Shaping a minibinder against an OmpA family protein

Our target is an OmpA family protein from a Deltaproteobacteria bacterium, or possibly one domain of it: MPVFDTVYFDPNKTNISPAAARALDQNGKLMKENPQIKVEIGGHTDPVGPEKANQVLSEKRAQSAKKYLMDKFNIAENRLMVKGYGATKPIADNRTEEGRSKNRRAEIRILP

We start from this helical minibinder of 80 residues: MLTERERELLELAREARRRLREARSEEERRRIADEFEPVDFFELQDVLKRRFAERGLSFDAFLRERGDADSFFEARDVVD

Here is the predicted structure of the unmutated complex.
């Protein structure tokens, strides 16, 4: 099974930075090489700010990653599901900036 | 120059900041922060970012030093 790169974001941003583009380029290549794979792109935030704003931001991050893959790699839309998780699924400690930076992300999960 | 909308957003932030100083629990502070509608919050960030830049300060750096739901509103004090 292919292993996808996590895409990271600056605070309150949804744009695809050069580093995010490098991760998405690797992810796009993997999806081209494995045409049967469908994925969920899960967007995530740190807890700074209102919960509803974090939900919106997480959805936009996932949508930005999806658009990049569709535009640059021609990945079919029906292979790319998006979901925002707000700040509800941290993978690192939100008490430090190092941890918050890891939580400001979009992750790719292979769907059955 | 601040528009009427921008002045309104800064006043909302000032009031939120006042309430947060008076809050007695993390739950109350979280609730106060959560009263902000997403559109108001995002527009407020744009205003604060611009006003930080006008003072030679980085709003992004300020945010990275703040780690909880309510500390974002401390930025209002910086630009006053």
């Amino acid at each position: 099974m292919p292993v996808f790169d996590t895409v990271y974001f600056d605070p309150n941003k949804t744009n695809i930075s050069p580093a995010a583009a490098r991760a998405l380029d690797q992810n796009g290549k993997l999806m081209k090489e494995n045409p049967q794979i469908k994925v969920e792109i899960g967007g995530h935030t740190d807890p700074v700010g209102p919960e509803k704003a974090n939900q919106v931001l997480s959805e936009k991050r996932a949508q930005s990653a999806k658009k990049y893959l569709m535009d640059k790699f021609n990945i079919a839309e029906n292979r790319l599901m998006v979901k925002g998780y707000g700040a509800t699924k941290p993978i690192a400690d939100n008490r430090t900036e190092e941890g918050r930076s890891k939580n400001r992300r979009a992750e790719i999960r292979i769907l059955p | 120059m601040l528009t009427e909308r921008e002045r309104e957003l800064l006043e909302l932030a000032r009031e939120a900041r006042r309430r947060l100083r008076e809050a007695r629990s993390e739950e109350e502070r979280r609730r106060i922060a959560d009263e902000f509608e997403p559109v108001d919050f995002f527009e407020l960030q744009d205003v604060l970012k611009r006003r930080f830049a006008e003072r030679g300060l980085s709003f992004d750096a300020f945010l990275r030093e703040r780690g909880d739901a309510d500390s974002f509103f401390e930025a209002r004090d910086v630009v006053d």

Nobody has measured binding here; every structure and every effect comes from a model that predicts structures.

The site includes a target loop, Pro47 to Pro50, and the helix that follows it. The binder's third helix lays Pro38, Phe41 and Phe42 across this stretch and sets Gln45 against target Asn12, in another loop. From the fourth helix, binder Arg64 reaches target Asp10 and Glu97. Each step changes the best binder so far, which we call the incumbent.

We begin with R7A/L12E/V47L, after which predicted affinity for the target is greatly reduced. Binder Arg7 and Leu12, in the first helix, and Val47, in the third, have no lasting target contacts, yet the variant cannot be placed with confidence. The interface offers no explanation; perhaps a charge in place of leucine disturbs the binder's own fold.

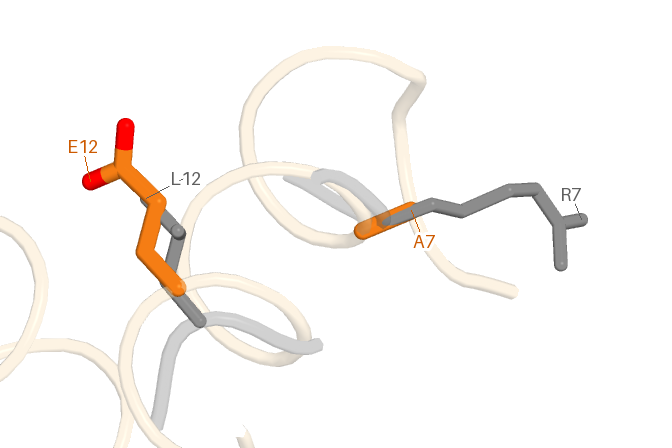
R7A and L12E, with old side chains gray and new ones orange; target residues, blue in these close-ups, are too distant to appear here. Here and below, any dashes link polar atoms that lie close in one sampled model; the discussion ignores those that don't recur across predictions.

After R30A/Q45Y, the binder is expected to show a large loss in affinity. Arg30, in its second helix, hydrogen-bonds to the backbone of target Pro47 and Gly49, and Gln45 to target Asn12. Alanine cannot replace the arginine's bonds, and tyrosine may be too bulky. With no reliable pose, we cannot say which matters.

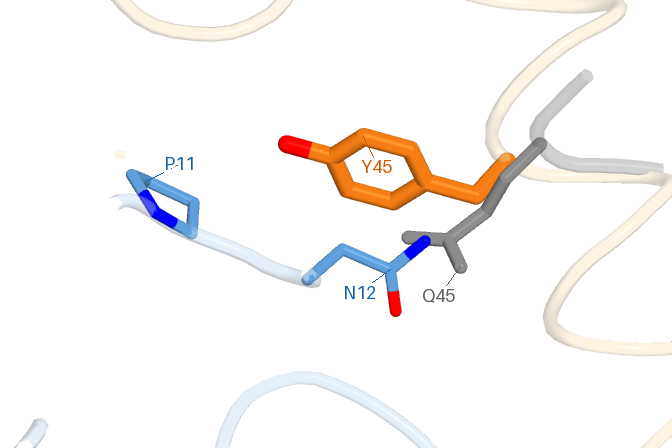
Q45Y beside target Pro11 and Asn12.

The variant F36L/Q45V gives a predicted affinity gain and becomes the incumbent. Phe36, in a binder loop, only grazes target Pro50, whereas leucine rests against it. Val45 gives up the hydrogen bond to target Asn12 but stays in contact. Smaller nonpolar side chains may fit these spots better, though neither change can take the credit alone.

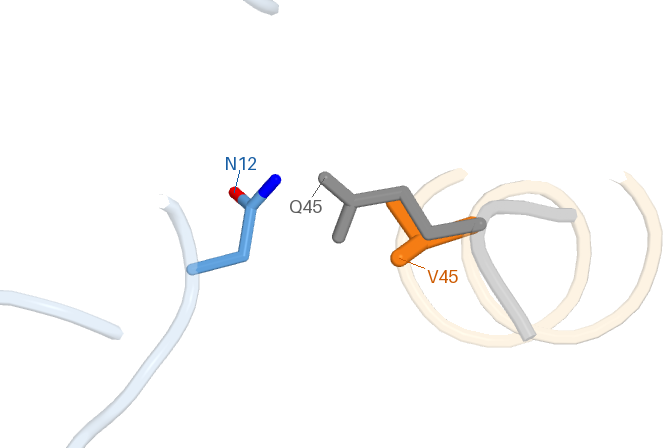
Q45V beside target Asn12.

Per the model, P38I/G67A probably lowers affinity a great deal. Binder Pro38 nestles against target Lys52, Ala53 and Val56, while Gly67, in a binder loop, skims target Pro47, Val48, Asn94 and Arg100. The variant has no trustworthy placement. Proline and glycine both have unusual backbone preferences, so either replacement might distort the local shape.

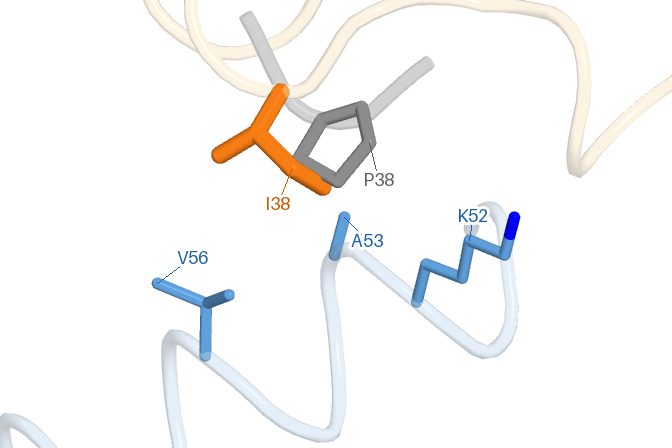
P38I with target Lys52, Ala53 and Val56.

Computed affinity after F41M/S71T/F72K is sharply reduced. Binder Phe41 covers target Gly49, Pro50 and Ala53, and Ser71 and Phe72, in the fifth helix, brush target Val48. Flat rings suit such small residues, and flexible methionine or charged lysine may be poor substitutes, but we have no dependable pose to check.

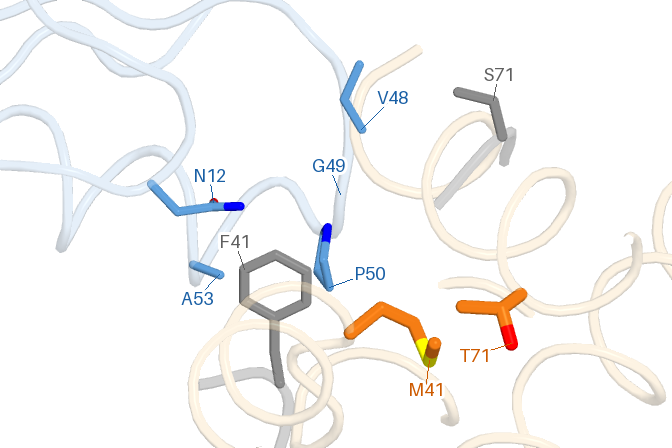
F41M and S71T, laid onto the earlier pose, with target Asn12, Val48, Gly49, Pro50 and Ala53.

After A33Y/F42V, we expect a large loss in affinity relative to the incumbent. Binder Ala33, in the second helix, sits at the edge of target Pro50, and Phe42 lies on target Ala53 and Val56. Valine may be too short to cover that nonpolar patch, or tyrosine too large for its spot. The variant's placement is uncertain.

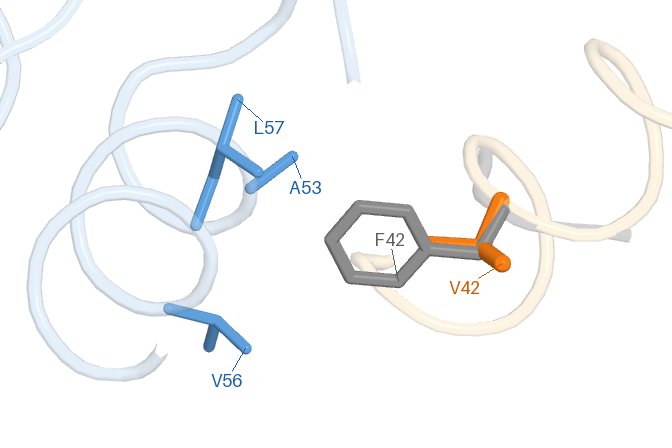
F42V with target Ala53, Val56 and Leu57.

The variant A33F/D34A/F41M brings a steep predicted affinity loss, again without a convincing pose. It puts a ring near target Pro50, removes the binder Asp34 side chain that hydrogen-bonds to the backbone of target Glu51, and takes away the Phe41 ring. Both variants carrying Met41 fare badly, though neither isolates it.

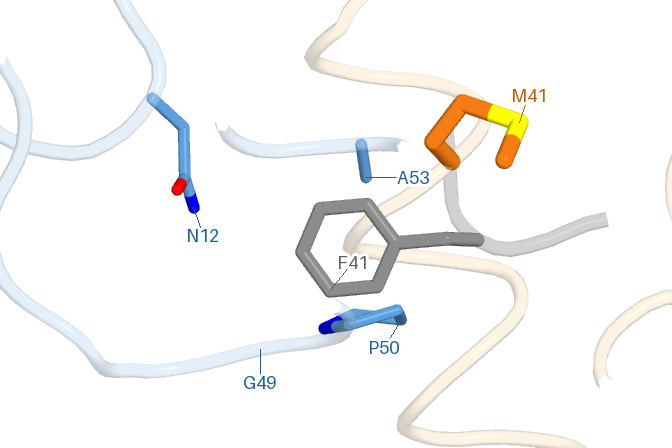
F41M with target Asn12, Gly49, Pro50 and Ala53.

According to the model, L63F/R66H probably lowers affinity severely. Binder Leu63, in the fourth helix, lightly touches target Pro11, Asn12 and Val48, and Arg66, in the next loop, just reaches target Val48 and Arg100. Such faint contacts hardly explain why the pose becomes unreliable, although there may be little room for rigid rings here.

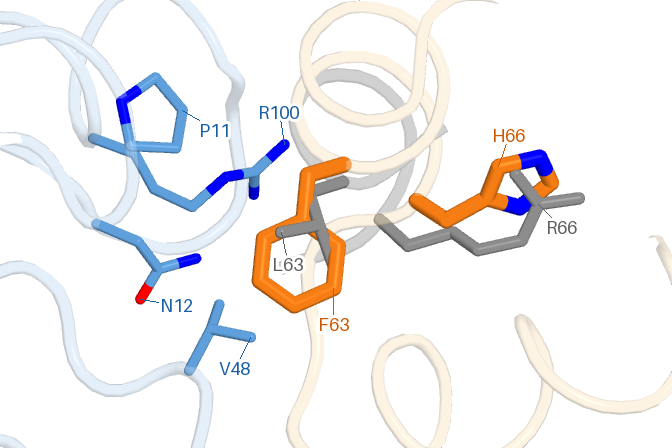
L63F and R66H with target Pro11, Asn12, Val48 and Arg100.

Modelled affinity after L36V/R64L is much reduced. Binder Arg64 forms salt bridges with target Asp10 and Glu97; leucine lies against target Thr96 and Glu97 but cannot pair with a charge. Val36 lets go of target Pro50. Elsewhere, binder Asp60 loses its salt bridge to target Lys13, and Arg30 trades its backbone bonds for a bridge to target Glu51, apparently too little compensation.

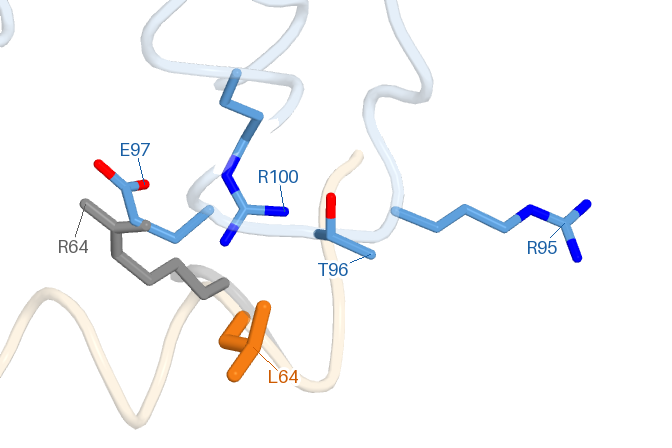
R64L, with the old binder laid onto the new pose, near target Arg95, Thr96, Glu97 and Arg100.

After L63A/E65D, the binder is predicted to lose much of its affinity. Ala63 falls out of contact, while Asp65, also in the fourth helix, grazes target Arg100 as glutamate does. Binder Arg30 loses its hydrogen bonds to target Pro47 and Gly49, and Ala69 its backbone bond to that glycine. The shortened side chains may have helped position the binder.

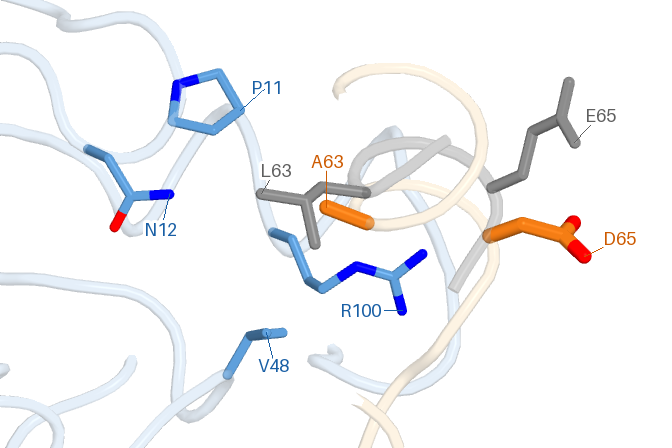
L63A and E65D with target Pro11, Asn12, Val48 and Arg100.

The variant R64W/F72R yields a large computed affinity loss and no credible pose. Tryptophan cannot reproduce the salt bridges from binder Arg64 to target Asp10 and Glu97, and Arg72 brings a charge near nonpolar target Val48. Together with the Leu64 variant, this suggests that the charge at position 64 matters.

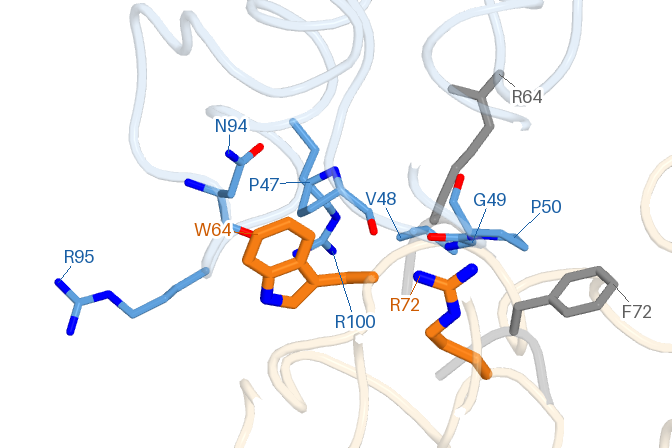
R64W and F72R, laid onto the earlier pose, with target Pro47 to Pro50, Asn94, Arg95 and Arg100.

Per the model, L12Q/V45Q/D68E probably weakens binding greatly. Gln45 returns to the position facing target Asn12, and the binder's loop residue Asp68, skimming target Pro47 and Val48, grows longer. The starting design docks with Gln45, so the uncertain placement here may owe more to the other changes, which again include a polar replacement for Leu12.

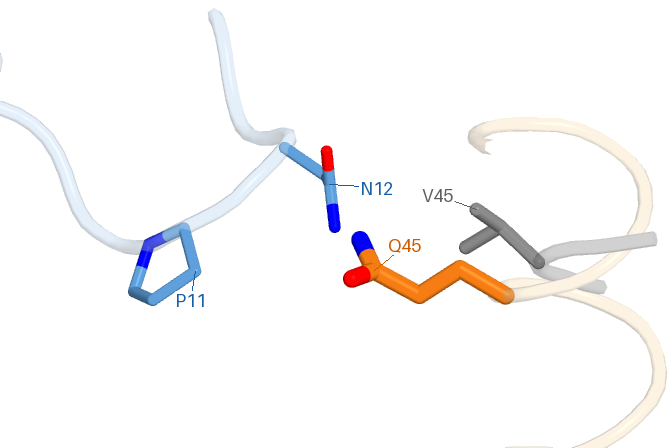
V45Q, laid onto the earlier pose, with target Pro11 and Asn12.

Predicted affinity after F42S/D60W is heavily reduced. Serine removes the binder's ring from target Ala53 and Val56, and tryptophan removes the fourth-helix acid that pairs with target Lys13. Losing either nonpolar cover or a charge pair could be costly, and the model offers no firm pose to separate them.

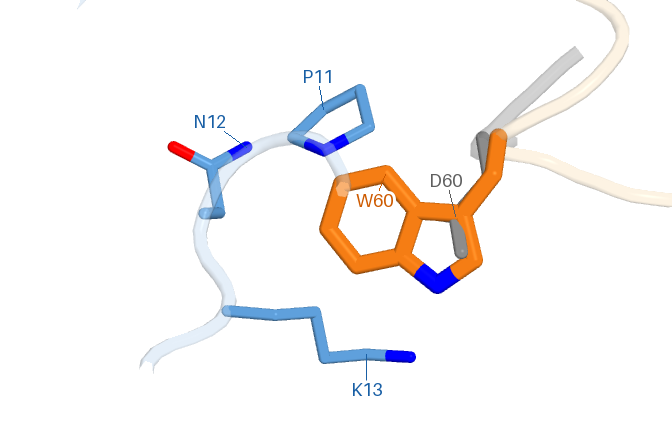
D60W, laid onto the earlier pose, with target Pro11, Asn12 and Lys13.

After F42Q/F72Y, the binder shows a predicted loss in affinity. Gln42 leaves target Ala53 and Val56, and binder Pro38 also slips off that alanine. Tyr72 hydrogen-bonds to target Asn12 and lies against Val48 and Gly49, while binder Arg30 again swaps its backbone bonds for a bridge to target Glu51. The new contacts seem not to repay what is lost.

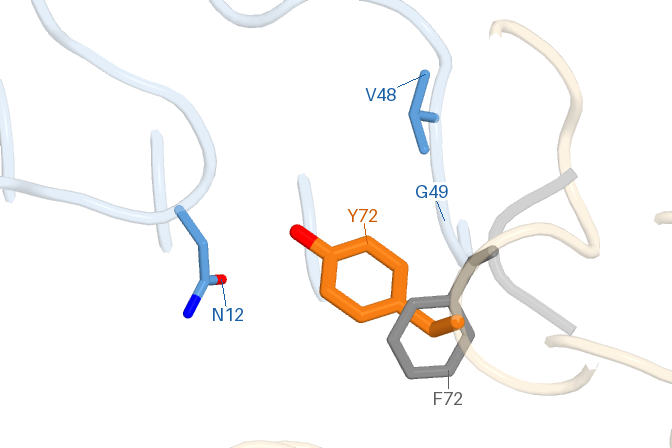
F72Y with target Asn12, Val48 and Gly49.

The variant E65L/D68S comes out at about parity in predicted affinity, so the incumbent stays. Binder Leu65 gives up a faint contact with target Arg100, Ser68 still skims target Val48, and Asp34 stops leaning on target Glu51. These two peripheral acids, Glu65 and Asp68, appear to contribute little.

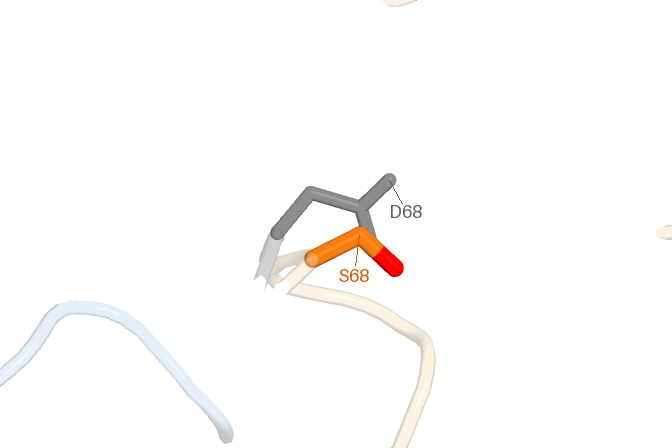
D68S, with no target residue near enough to draw.

Per the model, L20A/R76G probably boosts affinity, and we carry both changes forward. Neither binder position, in the first and fifth helices, holds a target contact before or after. Yet binder Phe72 now settles onto target Gly49 and Pro50. A small shift of the fifth helix might be responsible, but direct contacts cannot tell us.

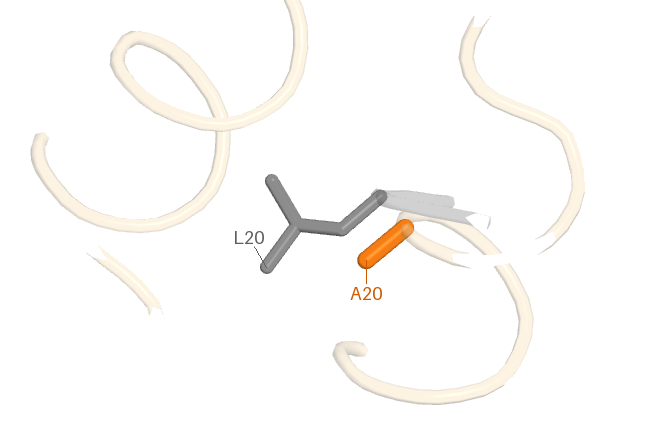
L20A, with no target residue near enough to draw.

Computed affinity after D34N/K49N/D77E is improved, making this the incumbent. Binder Asn34 keeps its hydrogen bond and packing with target Glu51 while shedding a negative charge beside that acid. Asn49, in the third helix, withdraws a positive charge from near target Lys13, and Glu77, in the fifth, remains out of contact. Binder Leu63 now rests on target Pro11. Relief of repulsion is a plausible reason, though the changes arrive together.

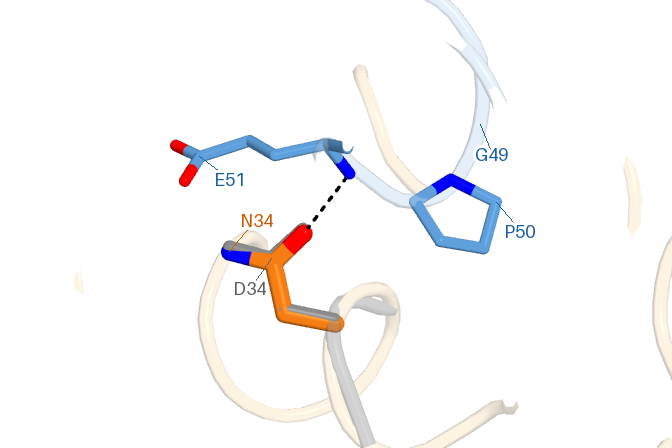
D34N with target Gly49, Pro50 and Glu51.

After F42N/L63S, expected affinity falls far below the incumbent's. Binder Ser63 still meets target Pro11, but Asn42 scarcely reaches target Val56, where phenylalanine covers both it and Ala53. Binder Phe41 also loses contact with target Asn12. A small polar side chain seems a poor match for that nonpolar patch.

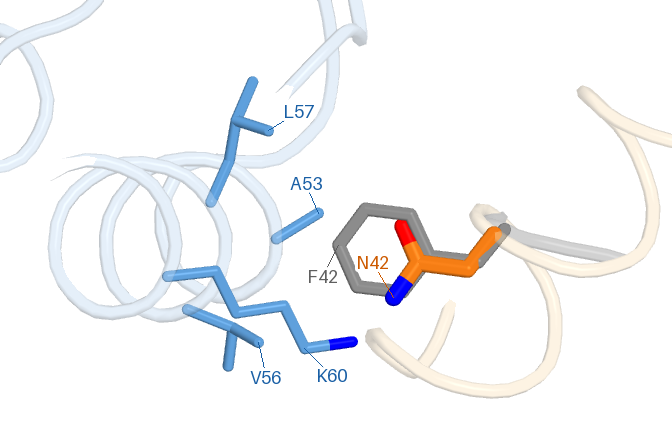
F42N with target Ala53, Val56, Leu57 and Lys60.

The variant A33Y/V45F gives a large predicted affinity loss. Binder Tyr33 only brushes target Pro50, as alanine does, and Phe45 meets target Asn12, as valine does. But binder Ala69 loses its backbone bond to target Gly49, and Phe72 lifts off that glycine and Pro50. The added bulk may lever the binder away from the loop.

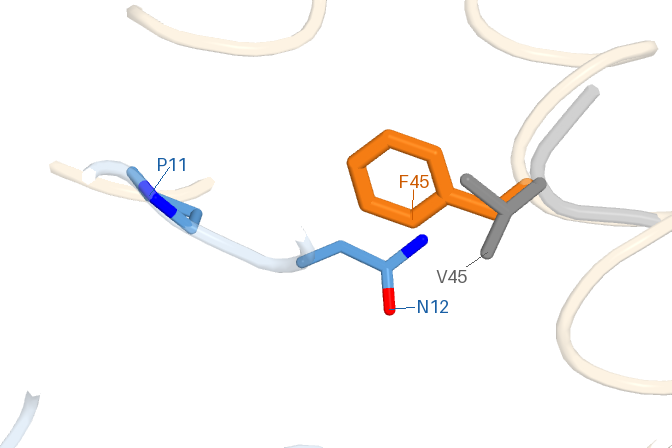
V45F with target Pro11 and Asn12.

Our best design overall carries L20A/D34N/F36L/Q45V/K49N/R76G/D77E. It is predicted to be far better than the start, and its interface is modelled with confidence. Here is its sequence: MLTERERELLELAREARRRAREARSEEERRRIANELEPVDFFELVDVLNRRFAERGLSFDAFLRERGDADSFFEAGEVVD

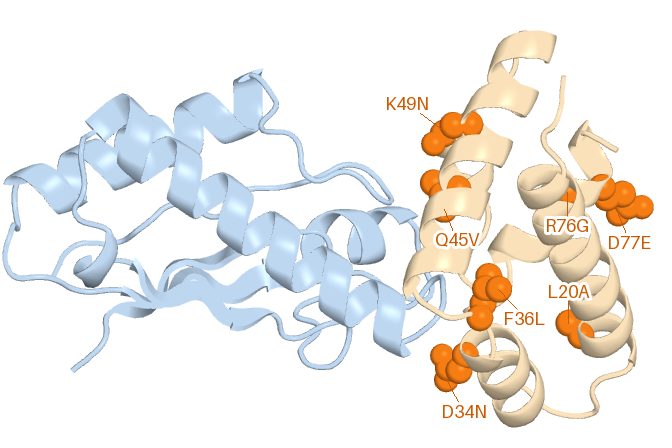
The whole final complex, target pale blue and binder pale orange, with side chains that differ from the start as orange spheres.

So what does this target want? The predictions favor a nonpolar binder face, with Pro38, Phe41 and Phe42 spread over target Gly49, Pro50, Lys52, Ala53 and Val56. They favor a close approach to target Gly49 by the ring of binder Phe72 and the backbone of Ala69. Alongside, they favor leucine at binder position 63 against target Pro11, and arginine at 64 to pair with target Asp10 and Glu97.

Around that core, the preferred binder has a neutral hydrogen-bonding residue at 34 beside target Glu51, leucine at 36, and compact valine at 45 against target Asn12. The predictions argue against smaller or polar residues at 42, aromatic bulk at 33 or 45, losing the charge at 64, and polar replacements for Leu12, even though it lies away from the target. Because every step combines changes, these preferences are inferences from recurring patterns and modelled contacts.